# Changing a minibinder against a phosphatidylethanolamine-binding protein

The target, a phosphatidylethanolamine-binding protein from Xanthomonadales: MRRLPLWLCLSMAPLAALAAQGFVLDSPTLTADGRMPLVNVYTRCGGGNQSPALRWHDPPAGTKSYAVTMYDPDADFWHWIAYDIAVGAHGLNAGAGTPHNGDAPGDTEQPRNDFGDAGYSGPCPPPGKPHHYVFTVYALDVPELGIQAHFSRKAALAGIERHALAKATLTVVWGR

The starting binder, 65 residues long: QPETKAERKKRRLQMFLEASKEKLEDLLKAFKETGGSGESIKALIDFSPAFKEKLADLLENLAEE

A model of the two together, with the target as the first chain:
């Protein structure tokens, strides 16, 4: 007499679905909810103004490019916007967003941030309560947004949101 | 005292205006120190449209409430 418990069949089914939900952003030098290293802080605040190294893993099926942002929700301030990052990229090296560095992958577009700089500008909040700096990677369903570099920040952000299949975040803090 | 939505929007505008003032001071210093290099001129040219765009966003947010 062969008996197969019904619950064994159910426990085998969800493994593939869990793997599809694993889009993750991390960094070799940033600690989640930790203080941002000084090398990544804006020069006026004593930092090196270098964009941090970022790594991401397990993008959803259908991903054709990436976008990366850094946003301060405490000030409503966009510090970094990068898009058209090649689908073969598994991250960004340190300095990829630093103005005049040129370390970004291939055809990556980096419009002016809210400081007026192309690419990355590090934290420099007013003295007082520390601010949150949210790094986000977006997996996009198109190979490029088709948005030109002279366009507004709003157009870039709208294009990213329209084409996002998934996103992952990493938040750090900094204050003076 | 909890901050109202209107007070938060005004604080964000004030932070932006102060940061923009500081940015412009740095750009003018670089312009003077380099004797008006092409890079320092480009940075000044780029500042104006970025400032206008963000200022408009913050003013529109303030007006929506």
């Amino acid at each position: 007499m062969r008996r197969l418990p019904l619950w064994l069949c159910l426990s085998m089914a969800p493994l593939a679905a869990l793997a599809a939900q694993g889009f993750v952003l991390d960094s070799p030098t940033l600690t989640a909810d930790g203080r941002m290293p000084l090398v990544n802080v804006y020069t006026r605040c004593g930092g090196g103004n270098q964009s941090p190294a970022l790594r991401w893993h397990d993008p959803p099926a259908g991903t054709k490019s990436y976008a990366v942002t850094m946003y301060d929700p405490d000030a409503d301030f966009w510090h970094w916007i990068a898009y058209d990052i090649a689908v073969g990229a598994h991250g960004l090296n340190a300095g990829a967003g630093t103005p005049h560095n040129g370390d970004a992958p291939g055809d990556t577009e980096q419009p002016r941030n809210d400081f007026g700089d192309a690419g990355y500008s590090g934290p420099c909040p007013p003295p007082g309560k520390p601010h949150h700096y949210v790094f986000t990677v977006y997996a996009l369903d198109v190979p490029e947004l088709g948005i030109q570099a002279h366009f507004s920040r709003k157009a870039a952000l709208a294009g990213i949101e329209r084409h996002a299949l998934a996103k992952a975040t990493l938040t750090v803090v900094w204050g003076r | 005292q909890p901050e109202t939505k209107a007070e938060r929007k005004k604080r964000r505008l004030q932070m932006f205006l102060e940061a923009s003032k500081e940015k412009l001071e740095d750009l003018l210093k670089a312009f003077k120190e380099t004797g008006g290099s092409g890079e320092s001129i480009k940075a000044l040219i780029d500042f104006s449209p970025a400032f206008k765009e963000k200022l408009a966003d913050l003013l529109e947010n303030l007006a929506e409430e």

The site is built mostly from target loops. It offers acidic residues (D74, D76, D114, D117), basic ones (R44, R112, R153, K154) and nonpolar surface (A75, F77, F115, P126). The binder's first helix meets the target's P73 to F77 stretch, along with Y42, R44 and D117, while its second helix faces D76, R112, D114, R153 and K154.

All structures and binding outcomes here come from computation, and none has been measured.

## Round 1: R11→K

Q: R11, on the binder's first helix, hydrogen-bonds to the backbone of target D74. What happens with lysine in its place?

A: Predicted binding is far weaker, and the binder has no reliable placement. Both residues are positive, so arginine's longer reach or hydrogen-bonding geometry probably matters. The starting design remains the running best.

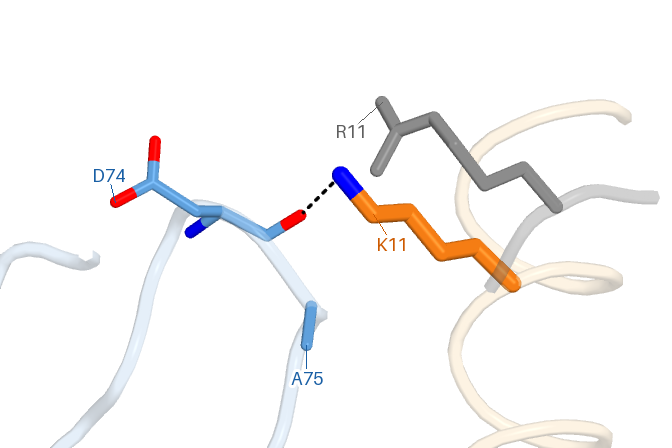
R11→K near target D74 and A75, with the old side chain gray, the new one orange and target residues blue. These views use one predicted model apiece and draw its polar contacts as dashes; the text follows the consensus of the predictions, so the two can differ.

## Round 2: R12→V

Q: Next along, binder R12 hydrogen-bonds to the backbone of target P73 and rests against A75 and D76. How does valine compare?

A: It is far inferior by the score and is set aside. No dependable complex emerges, perhaps because valine's short side chain gives up the hydrogen bond with nothing to compensate.

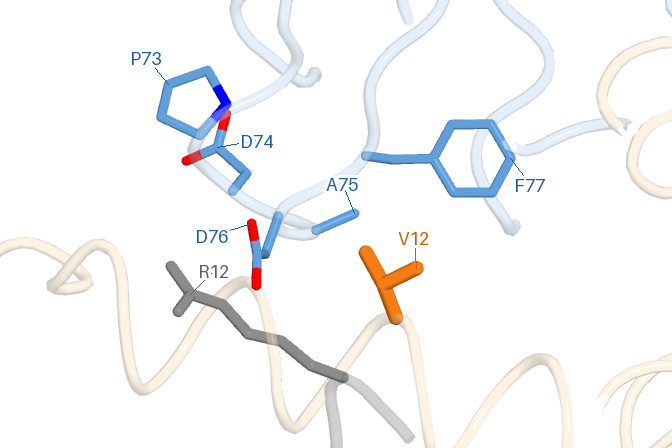
R12→V, overlaid on the earlier pose, beside target P73 to F77.

## Round 3: R12→F/A19→S

Q: Binder R12 contacts target P73, A75 and D76, while binder A19 only grazes target F115. What do phenylalanine and serine do here?

A: The predicted effect is strongly negative, and neither stays. The binder's position becomes uncertain. Losing arginine's hydrogen bond could be responsible, as could placing a hydroxyl beside an aromatic ring.

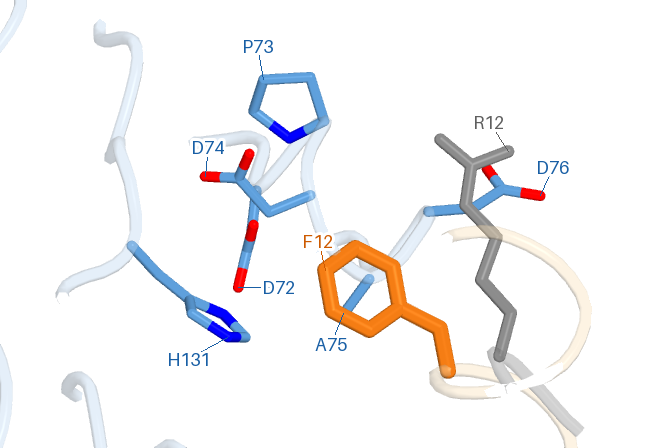
R12→F, overlaid on the earlier pose, with target D72 to D76 and H131.

## Round 4: K10→E

Q: K10, on the binder's first helix, has no lasting contact with the target. What follows from reversing its charge?

A: Predicted binding is much weaker, so lysine stays. The model cannot place this variant with confidence, and the contacts do not explain why.

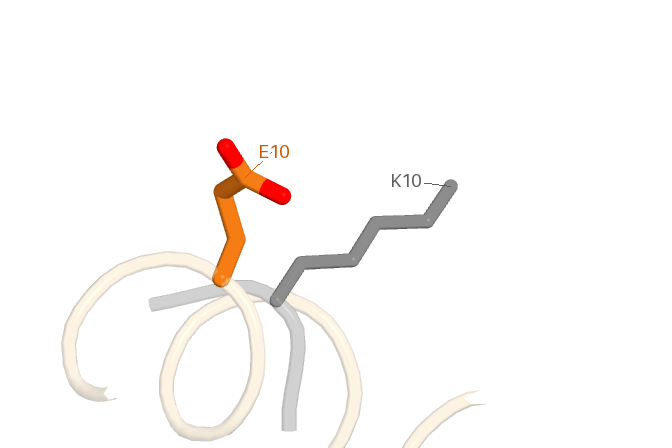
K10→E, with no target residue close enough to be drawn.

## Round 5: R12→F/M15→D

Q: Binder R12 meets target P73, A75 and D76, and binder M15 lies against target A75, P126 and H131. What if they become phenylalanine and aspartate?

A: By the score the pair is far inferior, leaving the running best unchanged. No clear binding arrangement appears. A short, charged aspartate seems ill suited to methionine's largely nonpolar patch, but its share of the loss is unknown.

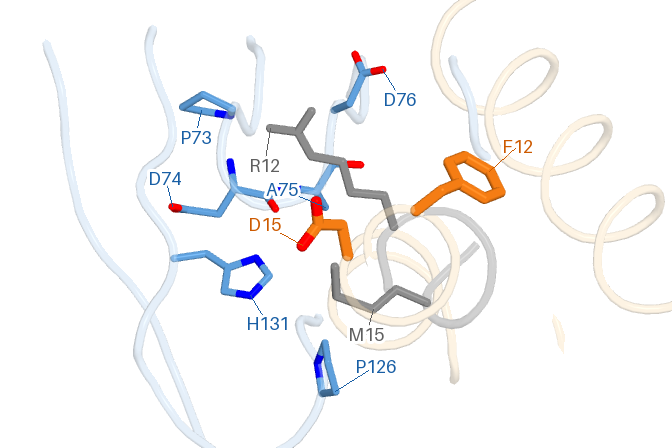
R12→F/M15→D, overlaid on the earlier pose, near target A75, D76, P126 and H131.

## Round 6: K5→E

Q: K5, early in the binder's first helix, makes no persistent target contact. How does glutamate fare there?

A: The predicted effect is positive, and this becomes the running best. E5 makes no persistent contact either, so the interface offers no explanation. One possibility is that a negative charge near the helix's amino end stabilizes it.

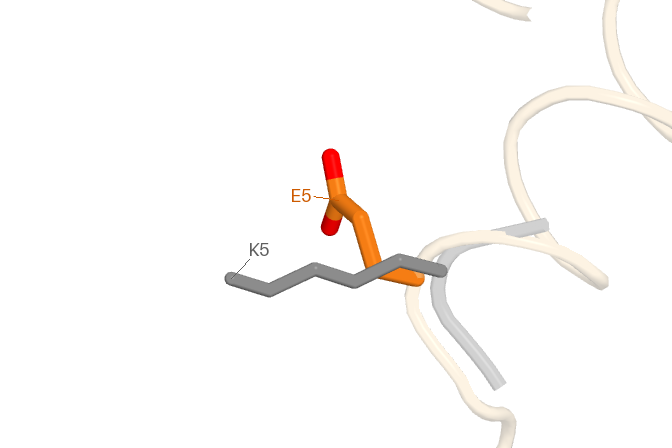
K5→E, with no target residue within drawing range.

## Round 7: R12→F

Q: With E5 carried forward, what does phenylalanine alone do in place of binder R12, the partner of target P73, A75 and D76?

A: Predicted binding is far weaker, and the change is dropped. The complex is poorly defined, suggesting that the ring by itself cannot make up for arginine's hydrogen bond and positive charge beside this acidic stretch.

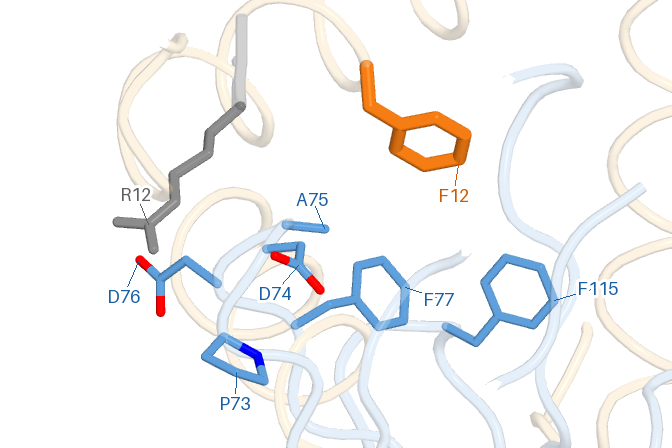
R12→F, overlaid on the earlier pose, with target P73 to F77 and F115.

## Round 8: D57→S

Q: On the binder's second helix, D57 forms salt bridges with target R153 and K154 and leans on the latter. What does serine bring?

A: It brings a large negative predicted effect, so D57 stays. The binder has no trustworthy placement, probably because a neutral hydroxyl cannot replace a carboxylate facing two positive side chains.

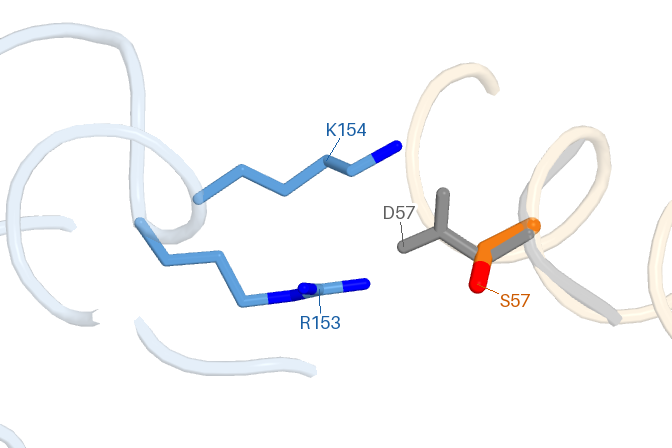
D57→S, overlaid on the earlier pose, beside target R153 and K154.

## Round 9: R12→Y

Q: Tyrosine combines a ring with a hydrogen-bond donor. How does it serve where binder R12 touches target P73, A75 and D76?

A: The variant is far inferior by the score and is discarded. Its position on the target is unresolved. A hydroxyl on a rigid ring presumably cannot reproduce what flexible, charged arginine does.

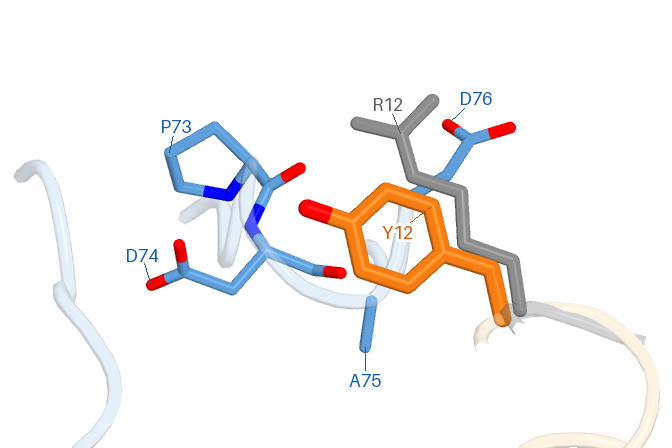
R12→Y, overlaid on the earlier pose, beside target P73 to D76.

## Round 10: K23→R

Q: K23, on the binder's first helix, hydrogen-bonds to target Y42 and forms a salt bridge with D117. What about arginine?

A: Predicted binding is weaker, and the running best keeps lysine. R23 retains both interactions and also lies against target F115, so the contacts do not account for the loss. The bulkier tip may fit less comfortably.

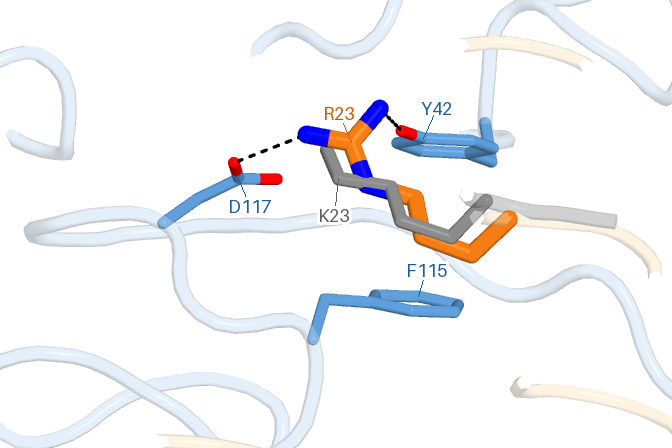
K23→R among target Y42, F115 and D117.

## Round 11: A19→S/K23→R

Q: Binder A19 brushes target F115, and binder K23 engages target Y42 and D117. How do serine and arginine perform together?

A: Their predicted effect is strongly negative, and both are dropped. The model no longer settles on a complex. Because K23→R alone costs less, serine appears to add harm, perhaps by bringing a polar group against target F115 or by weakening the helix.

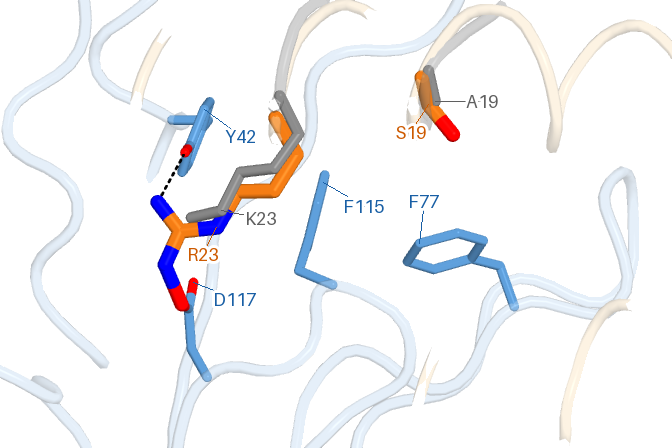
A19→S/K23→R with target Y42, F77, F115 and D117.

## Round 12: A19→P

Q: Suppose binder A19, in glancing contact with target F115, becomes proline. What would you expect?

A: Predicted binding is much weaker, so alanine remains. No reliable placement is found. Proline lacks the backbone hydrogen-bond donor that a helix uses, and it probably distorts this one.

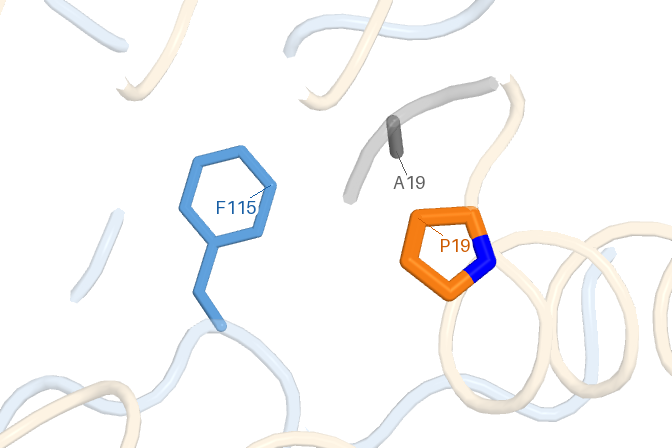
A19→P, overlaid on the earlier pose, beside target F115.

## Round 13: R12→F/P49→E

Q: Binder R12 contacts target P73, A75 and D76, while P49, on the binder's second helix, just reaches target R112. What comes of phenylalanine and glutamate?

A: The pair is superior by the score and joins E5 in the running best. F12 lies against target D74, A75 and D76, and E49 meets target R112 in a salt bridge.

Round 7 differs only in lacking P49→E, so that change earns the credit for the recovery. The new charge pair, perhaps helped by removing proline from a helix, is the likely reason. Whether F12 improves on arginine once E49 is present is untested.

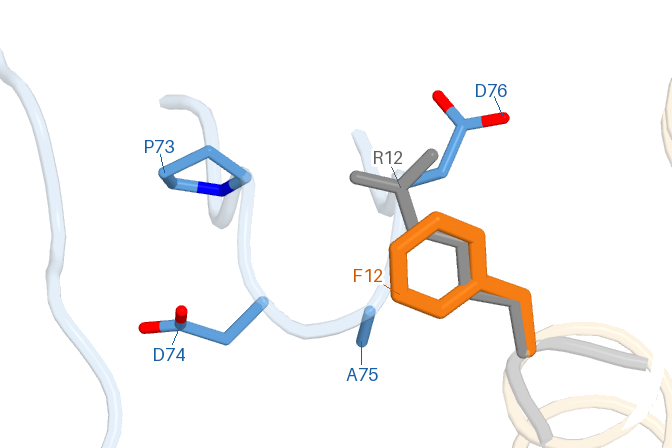
R12→F beside target P73, D74, A75 and D76.

## Round 14: F47→V/D57→W

Q: On the binder's second helix, F47 skims target F115 and G116, and D57 pairs with target R153 and K154. How do valine and tryptophan compare?

A: The predicted effect is large and negative, and neither is kept. The binding arrangement becomes uncertain. Losing the salt bridges is a plausible cause, as in round 8, though valine may contribute.

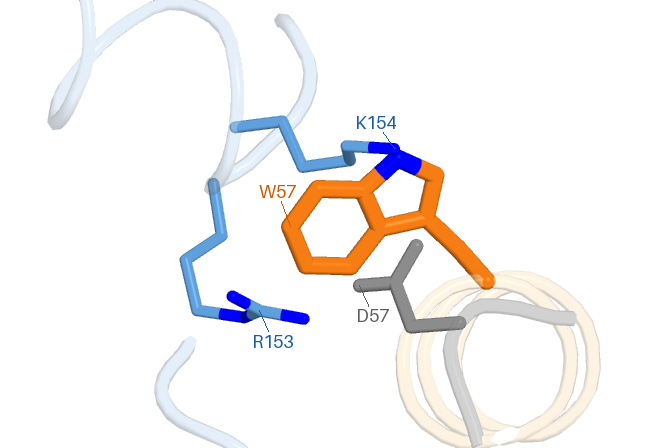
D57→W, overlaid on the earlier pose, near target R153 and K154.

## Round 15: F16→Y/E53→A

Q: Binder F16, on the first helix, rests on target F77. Binder E53, on the second, hydrogen-bonds to the backbone of target R153 and K154 and lies against R153. What happens with tyrosine and alanine?

A: Predicted binding is stronger, and both enter the running best. Y16 keeps the F77 contact and adds a hydrogen bond to the backbone of target D114, while A53 has no lasting contact. Elsewhere, binder A19 settles against target F115, and binder E22 loses a salt bridge to target R44.

The new hydrogen bond may outweigh the losses, or alanine may steady its helix. Neither change is tested alone.

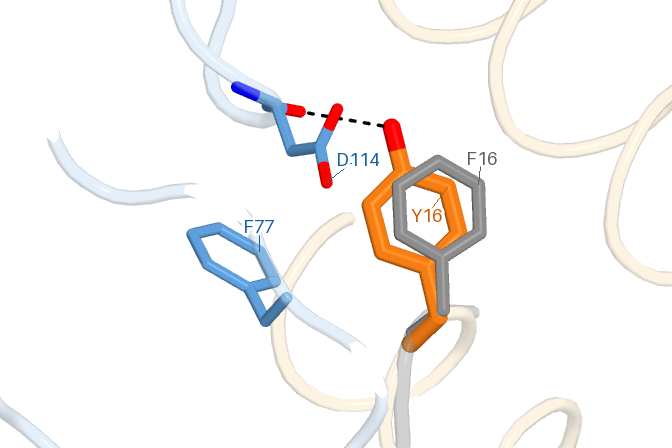
F16→Y with target F77 and D114.

## Round 16: A19→P/K23→E

Q: Binder A19 and K23 both now touch target F115, and K23 still engages Y42 and D117. What do proline and glutamate do?

A: This variant is far inferior by the score, and the running best stands. No dependable complex appears. Proline probably disrupts the helix, and glutamate would be expected to repel target D117, but their effects cannot be separated here.

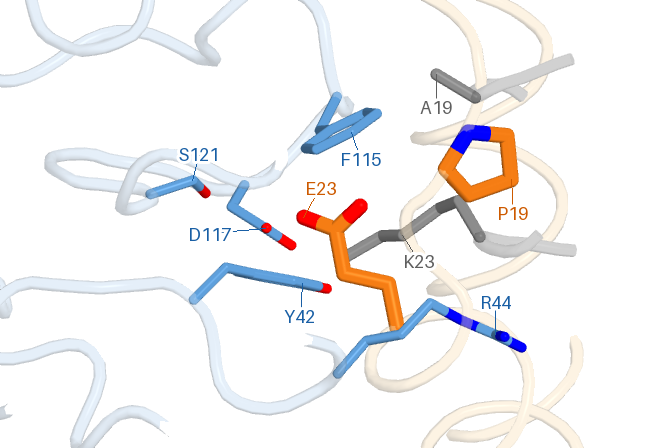
A19→P/K23→E, overlaid on the earlier pose, near target Y42, R44, F115 and D117.

## The resulting design

The overall best is the round 15 design, carrying K5→E/R12→F/F16→Y/P49→E/E53→A. It is far superior to the start by the score, and its interface is predicted with confidence.

Its sequence: QPETEAERKKRFLQMYLEASKEKLEDLLKAFKETGGSGESIKALIDFSEAFKAKLADLLENLAEE

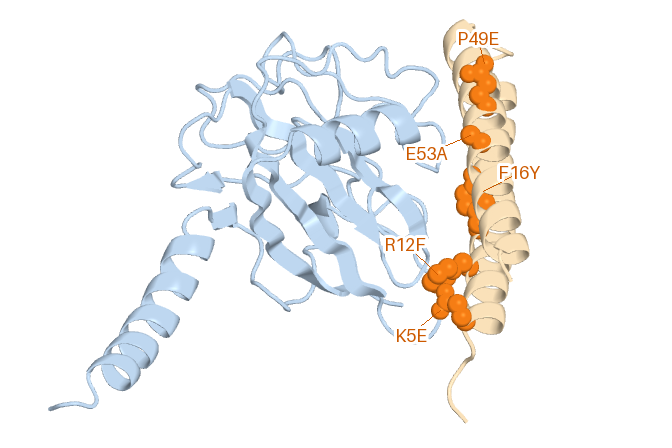
The final complex, with the target pale blue, the binder pale orange and side chains that differ from the start as orange spheres.

## What this target wants from a binder

The predictions favor acidic side chains opposite the target's basic ones. Binder E25 and D26 pair with target R44, binder D46 and E49 with R112, binder D57 with R153 and K154, and binder E60 with K154. Of these, E49 and D57 have direct support from the rounds.

Toward the target's acidic residues, the predictions favor particular positive side chains: arginine at binder position 11 for the D74 backbone, and lysine at 23 for Y42 and D117. Binder K54 pairs with target D76 and D114, although it is never varied.

Along the binder's first helix, the favored design supplies nonpolar contact: M15 on target A75 and P126, a small A19 on F115, and Y16 on F77 with a hydrogen bond to D114. Binder F12 covers target D74 to D76, but it is favored only in company with E49.

The predictions argue against swapping arginine and lysine at binder positions 11 and 23, replacing R12 without compensation, putting serine or proline at 19, and removing the acid at 57. Positions outside the interface need individual testing, since glutamate is favored at 5 and strongly disfavored at 10.